The target is an NTPase from Vagococcus, or possibly one domain of it. Its stretch from G7 to S14 matches the phosphate-binding loop common to this kind of protein.

Target sequence: MKFFLEGPKLIGKSTLIREQLLMTDYRVGGFYVQRLLSENDQVMGFQLRSAESLLLKTSSYEWTEEACFLRRVNGQMVPDLKVFENVGRHLLEQAVNQSFDVILLDEIGGLELQVPDFYRPLLQLLNSSQKIIGVYKSFENYQQLARRQRVKVTAQRREIERLIHGSCLTVDDHLDRTTAKVSDYLNGSI

The starting design is a minibinder of 63 residues: an acidic loop, two helices and a short tail.

Starting binder sequence: DDYDDWEEDEEDIRKFRRRQLRQMYRRFLRMYRKFIKQHGGSREAIKKFLKMYRQMLKLYLNQ

This is the structural model for those sequences.
Amino acid sequence: MKFFLEGPKLIGKSTLIREQLLMTDYRVGGFYVQRLLSENDQVMGFQLRSAESLLLKTSSYEWTEEACFLRRVNGQMVPDLKVFENVGRHLLEQAVNQSFDVILLDEIGGLELQVPDFYRPLLQLLNSSQKIIGVYKSFENYQQLARRQRVKVTAQRREIERLIHGSCLTVDDHLDRTTAKVSDYLNGSI
Amino acid sequence: DDYDDWEEDEEDIRKFRRRQLRQMYRRFLRMYRKFIKQHGGSREAIKKFLKMYRQMLKLYLNQ
Repeated sequence: MKFFLEGPKLIGKSTLIREQLLMTDYRVGGFYVQRLLSENDQVMGFQLRSAESLLLKTSSYEWTEEACFLRRVNGQMVPDLKVFENVGRHLLEQAVNQSFDVILLDEIGGLELQVPDFYRPLLQLLNSSQKIIGVYKSFENYQQLARRQRVKVTAQRREIERLIHGSCLTVDDHLDRTTAKVSDYLNGSI
Repeated sequence: DDYDDWEEDEEDIRKFRRRQLRQMYRRFLRMYRKFIKQHGGSREAIKKFLKMYRQMLKLYLNQ
């Protein structure tokens, strides 16, 4: 069973899912993307983190360059696709090979789809019986990424969309309704 | 987090973070009530909720 959110950037999709997961006692596998900010709230990069770190009391929110797949260098965001090849692949393999209550995939549908050693285990996971919740990059957000980073993963996106068909909710301004659907999904009501 | 947002300026990021934090505070009573319904209203349950709520605040602050 799968449940994905998509929608405009900066409306709180990831925050909503993380908030609801923290209210459960689930063992959460998979990953999430963490925006990294300077002291002046400038975006410095994006880190791929283990979903299990959401439950850590000592929190690893301190700035680190580990597992940064995008970093600001001289005013430009520079990708490091090896993060998906190594860290990302490992997290997906764990998701397939271990017993988790739910798998978090936040976010898929972009840069990571260029990496076969990530994309193949991602498809394996999406074809599994595992309970999955995540964020799927909207077509509009993908177009911005594709232009800026010269990324072409249309075929890979089409395959993922075929696998998640009917399980992707477009988020609107009424986050309370979306929150209820996420909660119902996580609690097994749907 | 959406990672194609590097074009957003610092003001847009601050606005987003403030909005998310305000929504978290507004939802505090709903979250508390839901937690107590699921776990009871003992002193221990209240302490557990406050610990969870602090962890959620850290997530908002690190957006």

In the starting pose, the binder's first residues lie along a basic patch of the target. D1 forms salt bridges with R18 and R35, and D2 with K13. Y3 reaches into a greasy pocket lined by V33, F46, F69, L70 and L111. On helix 1, I13 sits against L10, L37 and V43, while M31 meets M23. Helix 2 brings M52, Q55 and M56 to the target's L22 and M23 region, and L59 to L54 and Y61. The tail ends at Q63, beside T15. Every structure and every outcome below is computed, and none has been measured in a laboratory.

The first variant is Q55V, on helix 2, and its predicted effect is neutral, so the working design stays as it is. Q55 rests against the target's L22. V55 keeps that contact and adds K57. Valine is greasier but smaller than glutamine, which may be why little is gained or lost overall.

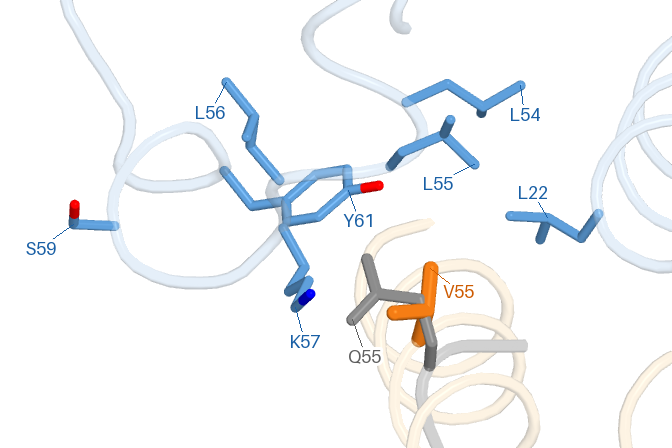
Q55V beside the target's L22, K57 and Y61, with the old side chain in gray, the new one in orange and the target's residues in blue. Each close-up shows one of several predicted models, with close polar atoms joined by dashes; the text counts only contacts that most of the models share.

Next comes Q20V, in the middle of helix 1. It comes out level with the working design in the prediction and is not carried forward. Q20 has only faint contact with I11, G12 and T15, and V20 keeps just a trace of T15. With so little contact to begin with, the side chain probably has little to lose here.

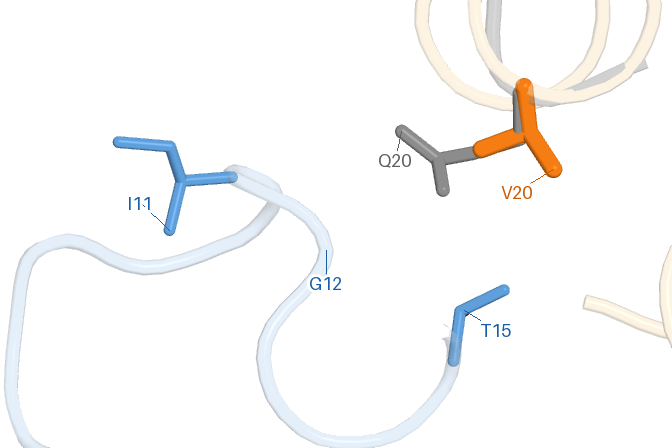
Q20V near the target's I11, G12 and T15.

The next variant pairs W6Y, in the N-terminal loop, with F16Y, on helix 1. The prediction sees no real difference, and the working design is kept. W6 offers only a backbone hydrogen bond to R72, whereas Y6 lies against F46, F69 and L70. Y16 still rests on L10 and G12, loses I11 and gains a hydrogen bond to T15. D1, however, loses its salt bridge with R18, and losses of that kind may offset the new contacts.

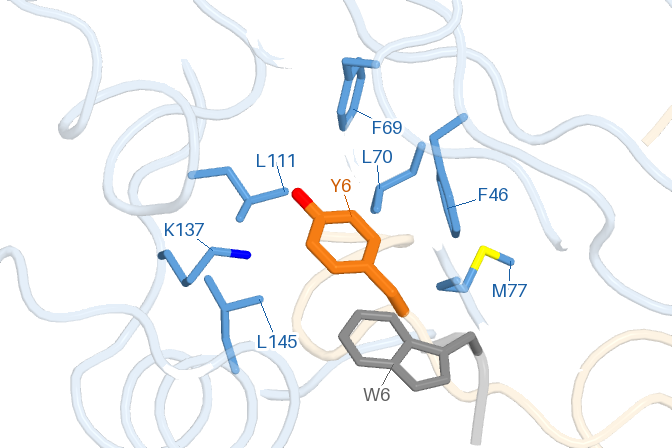
W6Y near the target's F46, F69 and L70.

R14K and R30N, both on helix 1, are tried together. Their combined predicted effect is flat, so neither is adopted. R14 forms a salt bridge with D41 and a hydrogen bond to the backbone of N40; K14 merely rests against D41. R30 has a salt bridge with D176, and N30, which is uncharged, has no lasting contact. The lost contacts alone would suggest a penalty, and they don't explain why none is predicted.

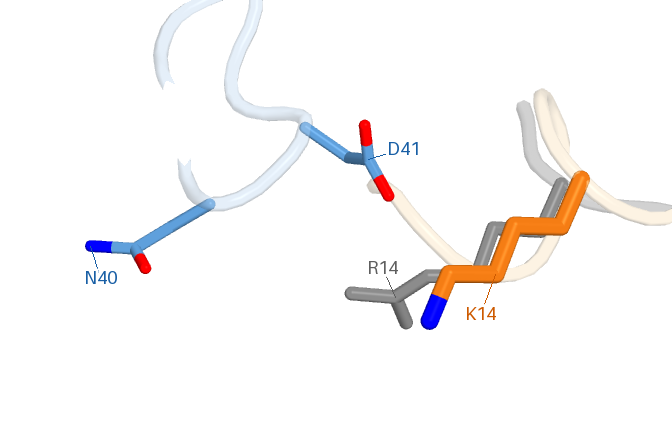
R14K beside the target's N40 and D41.

W6E returns to the N-terminal loop and ranks about even with the working design in the prediction, which therefore stands. The backbone hydrogen bond from W6 to R72 goes, and E6 instead forms a salt bridge with R148. An acid suits this basic residue, but D4 loses its own salt bridge with K137, so the charge gained at one place may be paid for at another.

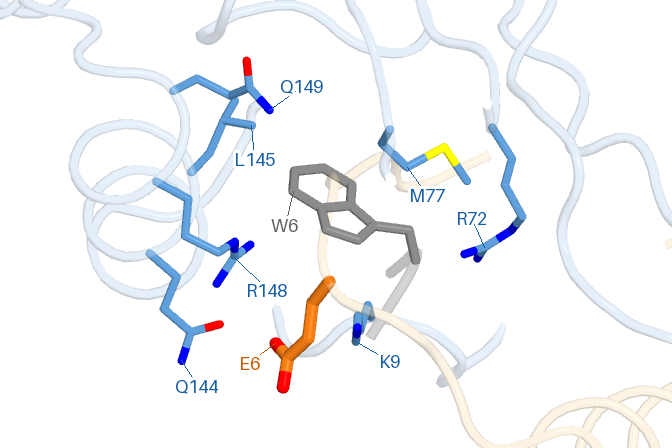
W6E near the target's R72, R148 and Q149.

Q63P changes the binder's final residue. Its predicted effect is positive, and it becomes the working design. Q63 makes a side-chain hydrogen bond to T15. P63 gives that up, lies against L37 and forms a backbone hydrogen bond to R35. A nonpolar side chain is a natural match for L37, which may outweigh the lost polar contact, even though D1 also gives up its salt bridge with R18.

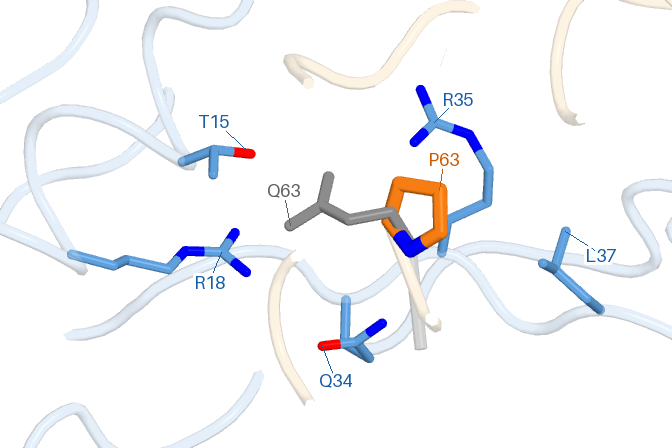
Q63P at the end of the chain, with the target's T15, R35 and L37.

D1K and E8M, both in the N-terminal loop, are then combined. The pair comes out neither ahead nor behind in the prediction, and the working design doesn't change. D1 has a salt bridge with K13 and hydrogen bonds around G12, K13 and S14. K1 rests against V33 and R35, with its positive charge close to R18 and R35. M8 keeps the contact with L10 but not E8's salt bridge with R35. Reversing a charge in a basic patch looks unfavorable, yet D4 gains a salt bridge with K9, which may compensate.

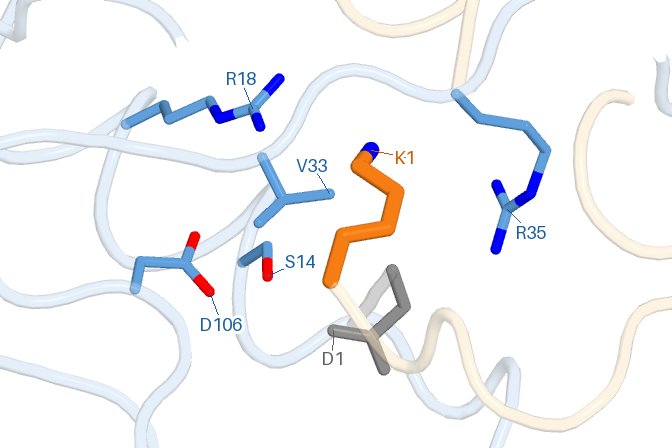
D1K near the target's S14, V33, R35 and D106, with the old binder laid onto the new pose.

E10D sits at the start of helix 1. The prediction places it level with the working design, and it is left out. E10 rests against D41 and Q42; D10 touches only D41. Aspartate has the same charge on a shorter side chain, which probably explains the lost reach to Q42. That contact seems to count for little.

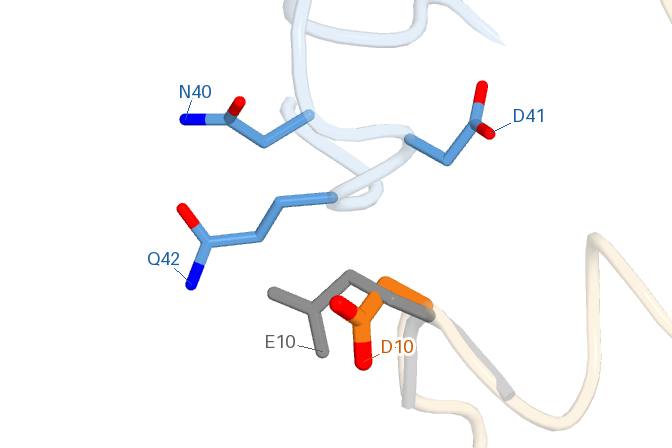
E10D facing the target's D41 and Q42.

D5H and E7F go into the N-terminal loop together, and their predicted effect is negligible, so the working design holds. D5 has only faint contact with Q144 and R148, and H5 is no different. E7 has no lasting contact, while F7 settles against F46 and M77. An aromatic ring fits such greasy company, but the whole pose shifts and Y3 loses its contact with V33, which may cancel the gain.

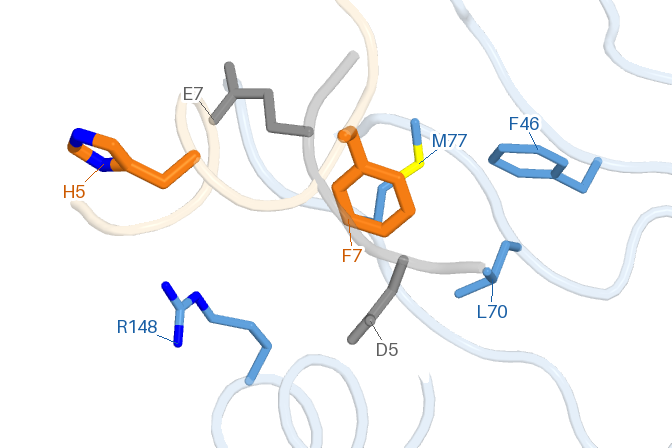
D5H and E7F near the target's F46, M77 and R148, with the old binder laid onto the new pose.

The next variant joins E8K, in the N-terminal loop, to R19N, on helix 1. It comes out behind in the prediction and is dropped. E8 rests on L10 and forms a salt bridge with R35; K8 does neither. R19 makes a side-chain hydrogen bond to the backbone of L10, and N19 has no lasting contact. A positive charge facing R35 is a poor match, but the two mutations arrive together and the blame can't be divided.

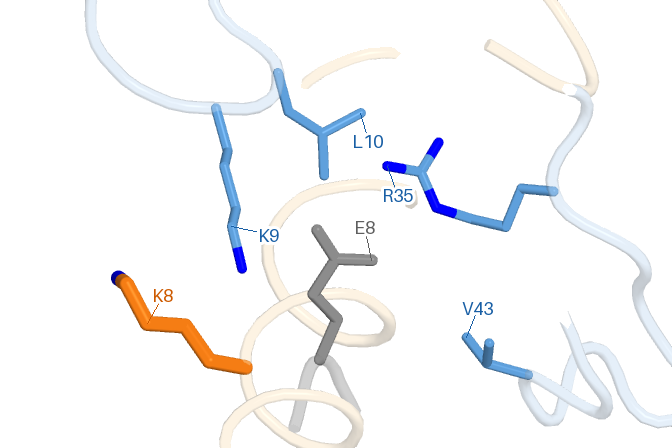
E8K near the target's L10 and R35.

M52I is a change on helix 2, with a positive predicted effect, and it joins the working design. M52 touches both L22 and M23, while I52 keeps only L22. Nearby, F35 moves into contact with M23, which may make up for the loss. Isoleucine stays greasy, as this patch requires, but the contacts don't fully explain the gain.

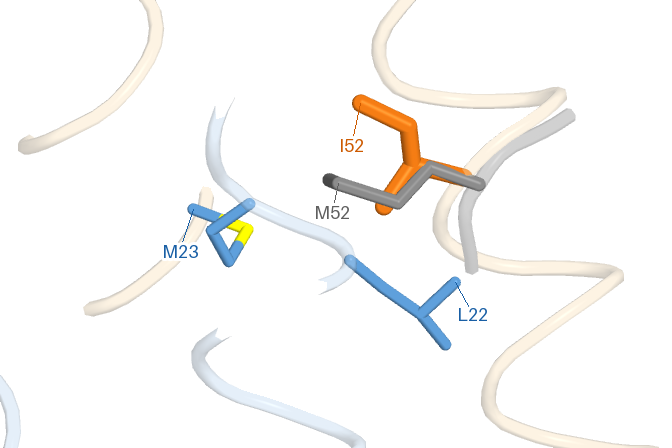
M52I against the target's L22 and M23.

E10P, at the start of helix 1, is paired with M56I, on helix 2. Together they come out ahead in the prediction, and both are carried forward. P10 rests against D41 and Q42 just as E10 does. I56 keeps E19 and M23 but lets go of L22. Elsewhere, I13 gains contact with D41. Proline removes a negative charge that sat close to D41, which may help, though nothing here separates its effect from that of M56I.

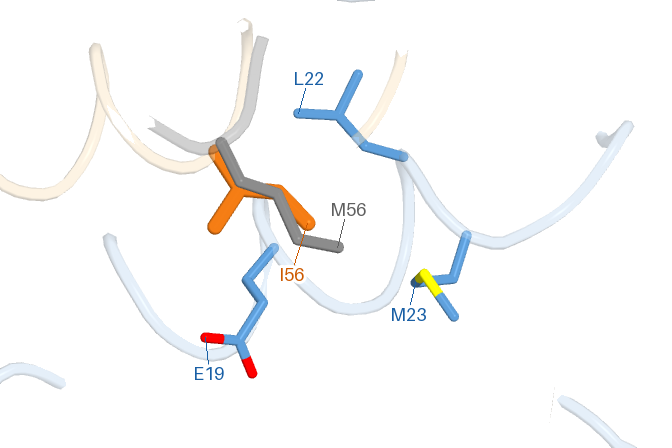
M56I beside the target's E19, L22 and M23.

I13K changes a helix 1 residue that lies against L10, L37 and D41. The predicted effect is strongly negative, and the working design stays. K13 has only passing contact with L10, D41 and V43, and loses L37. Its neighbor R14 also gives up the salt bridge with D41 and the hydrogen bond to the backbone of N40. A charged side chain is a poor partner for L10 and L37, the likeliest reason for so large a drop.

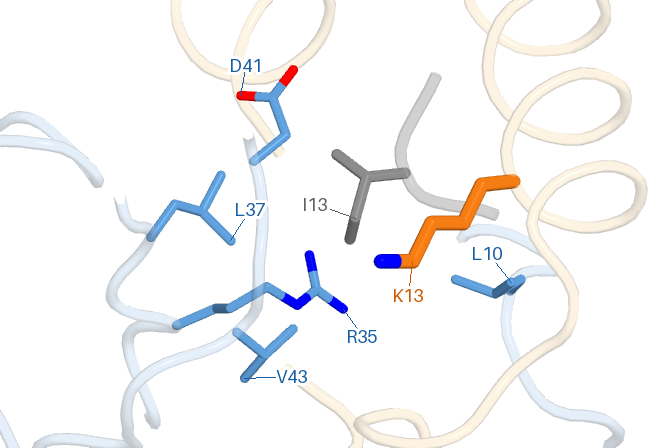
I13K near the target's L10, L37, D41 and V43.

D1A and E7D are tested together in the N-terminal loop. The prediction hardly moves, and neither mutation is kept. D1 makes side-chain hydrogen bonds to the backbone of G12, K13 and S14. A1 can't, but its own backbone bonds to S14 and V33 instead. E7 has a salt bridge with R72, and D7 has one with R148. The acid at position 7 thus still finds a basic partner, which may help keep the balance.

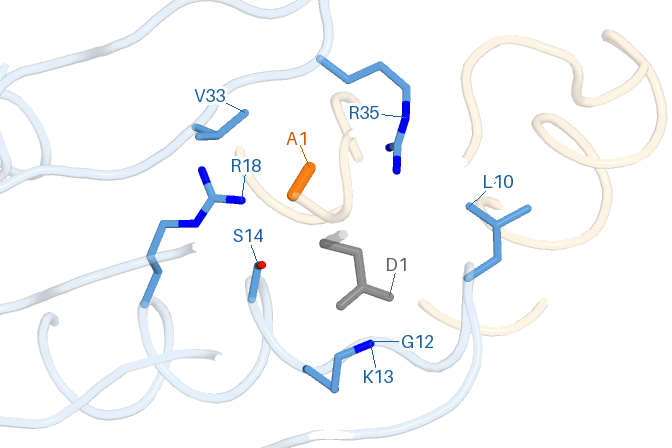
D1A near the target's G12, K13, S14, V33 and R35.

L59M, near the end of helix 2, is combined with N62M, in the tail. The pair falls far behind in the prediction and is rejected. L59 touches R18, E19 and L22, and M59 loses L22. N62 has a backbone hydrogen bond to Q34 and rests against Y61; M62 has neither and lies against K57. The losses at both positions may contribute, and the variant doesn't tell them apart.

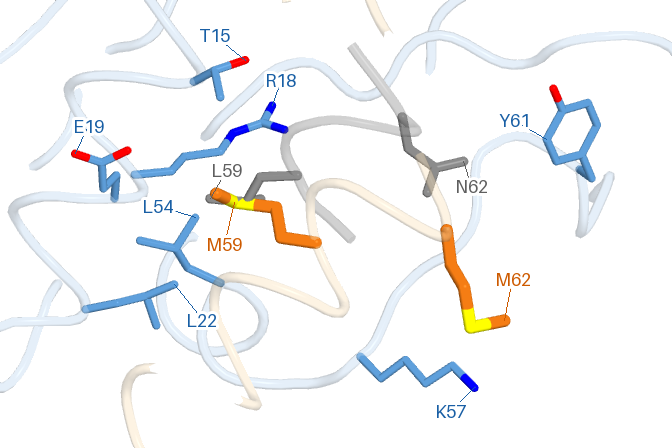
L59M and N62M near the target's R18, L22, K57 and Y61.

L59V tries the same helix 2 position alone. The prediction calls it a near tie, so the working design keeps its leucine. V59 holds on to R18 and picks up T15, but no longer reaches E19 or L22. Valine is greasy like leucine but smaller, which may account for the shorter reach. The loss of L22 is evidently not ruinous by itself.

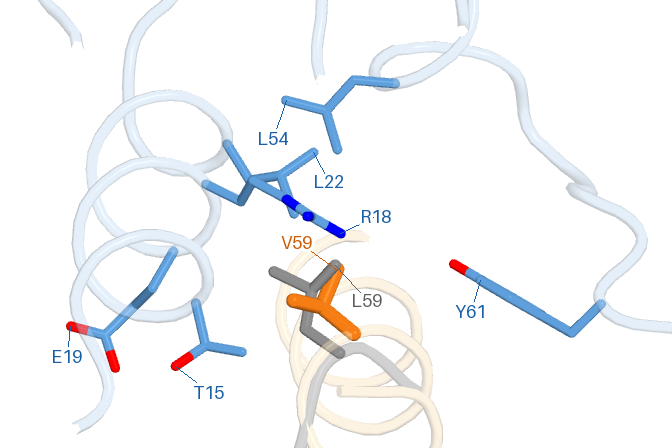
L59V near the target's T15, R18, E19 and L22.

F49L and L59W, both on helix 2, form the next variant. It comes out far behind in the prediction and goes no further. F49 lies against M23, while L49 has no lasting contact. W59 touches R18, L22 and L54 but loses E19. Leucine is smaller than phenylalanine, which may explain the lost contact with M23, but whether that or the bulky tryptophan does the damage remains open.

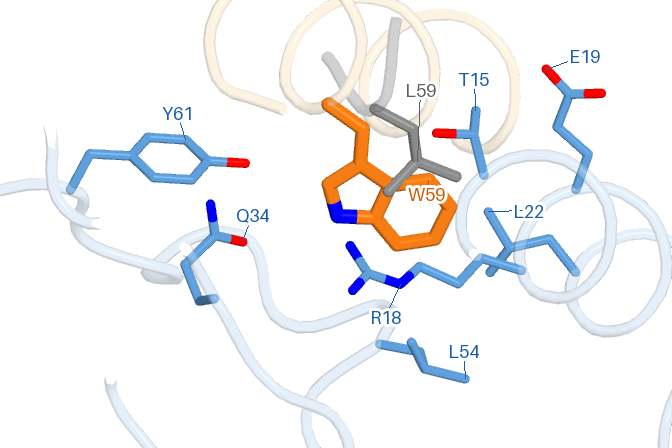
L59W near the target's R18, E19, L22 and L54.

Q55R revisits helix 2, and its predicted effect is close to nil, leaving the working design as it was. Q55 now rests against L22 and K57. R55 keeps L22, loses K57 and adds a side-chain hydrogen bond to the backbone of L55. Arginine's positive charge is no natural partner for K57, which may offset the new bond.

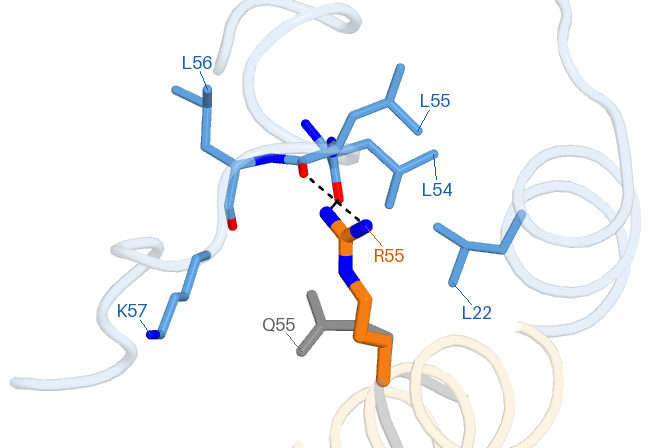
Q55R near the target's L22, L55 and K57.

The overall best is therefore the design carrying Q63P, M52I, E10P and M56I. It comes out far ahead of the starting design in the prediction.

Final binder sequence: DDYDDWEEDPEDIRKFRRRQLRQMYRRFLRMYRKFIKQHGGSREAIKKFLKIYRQILKLYLNP

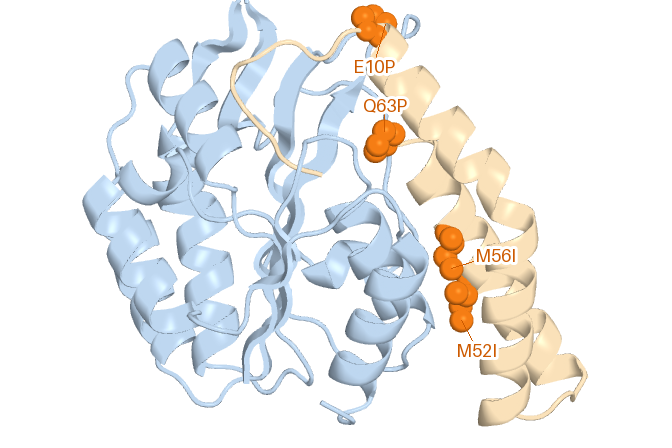
The whole final complex, with the target in pale blue, the binder in pale orange and the side chains that differ from the start as orange spheres.

What does this target want from a binder? Above all, the predictions favor a greasy side chain at position 13, against L10 and L37. Lysine there is the clearest thing to avoid, since it was tried alone and fell far behind.

On helix 2, they favor isoleucine at 52, facing L22 and M23. Isoleucine at 56 and proline at 10 are also favored, but only as a pair. Leucine or valine serves at 59, whereas methionine and tryptophan there appear only in variants that fell far behind with a second mutation. It is prudent to keep F49 against M23 and N62 beside Y61, though neither was tested alone. At the tail, proline at 63 suits L37 better than glutamine does.

The N-terminal loop faces many basic residues, among them K9, K13, R35, R72 and R148, so acids are sensible there. Still, single positions are forgiving: 1, 5, 6 and 7 all accept changes at no clear predicted cost. At position 8, methionine is tolerated alongside D1K, while lysine appears only in a losing pair with R19N, so it is safer to avoid lysine at 8 and to keep R19. Y3 fills its greasy pocket throughout, but it was never changed, so its importance is an inference from its contacts.

Positions 20 and 55 offer little leverage, and the salt bridges of R14 and R30 can be lost together without a predicted penalty. A new contact is no guarantee of a gain, because contacts elsewhere often shift in return.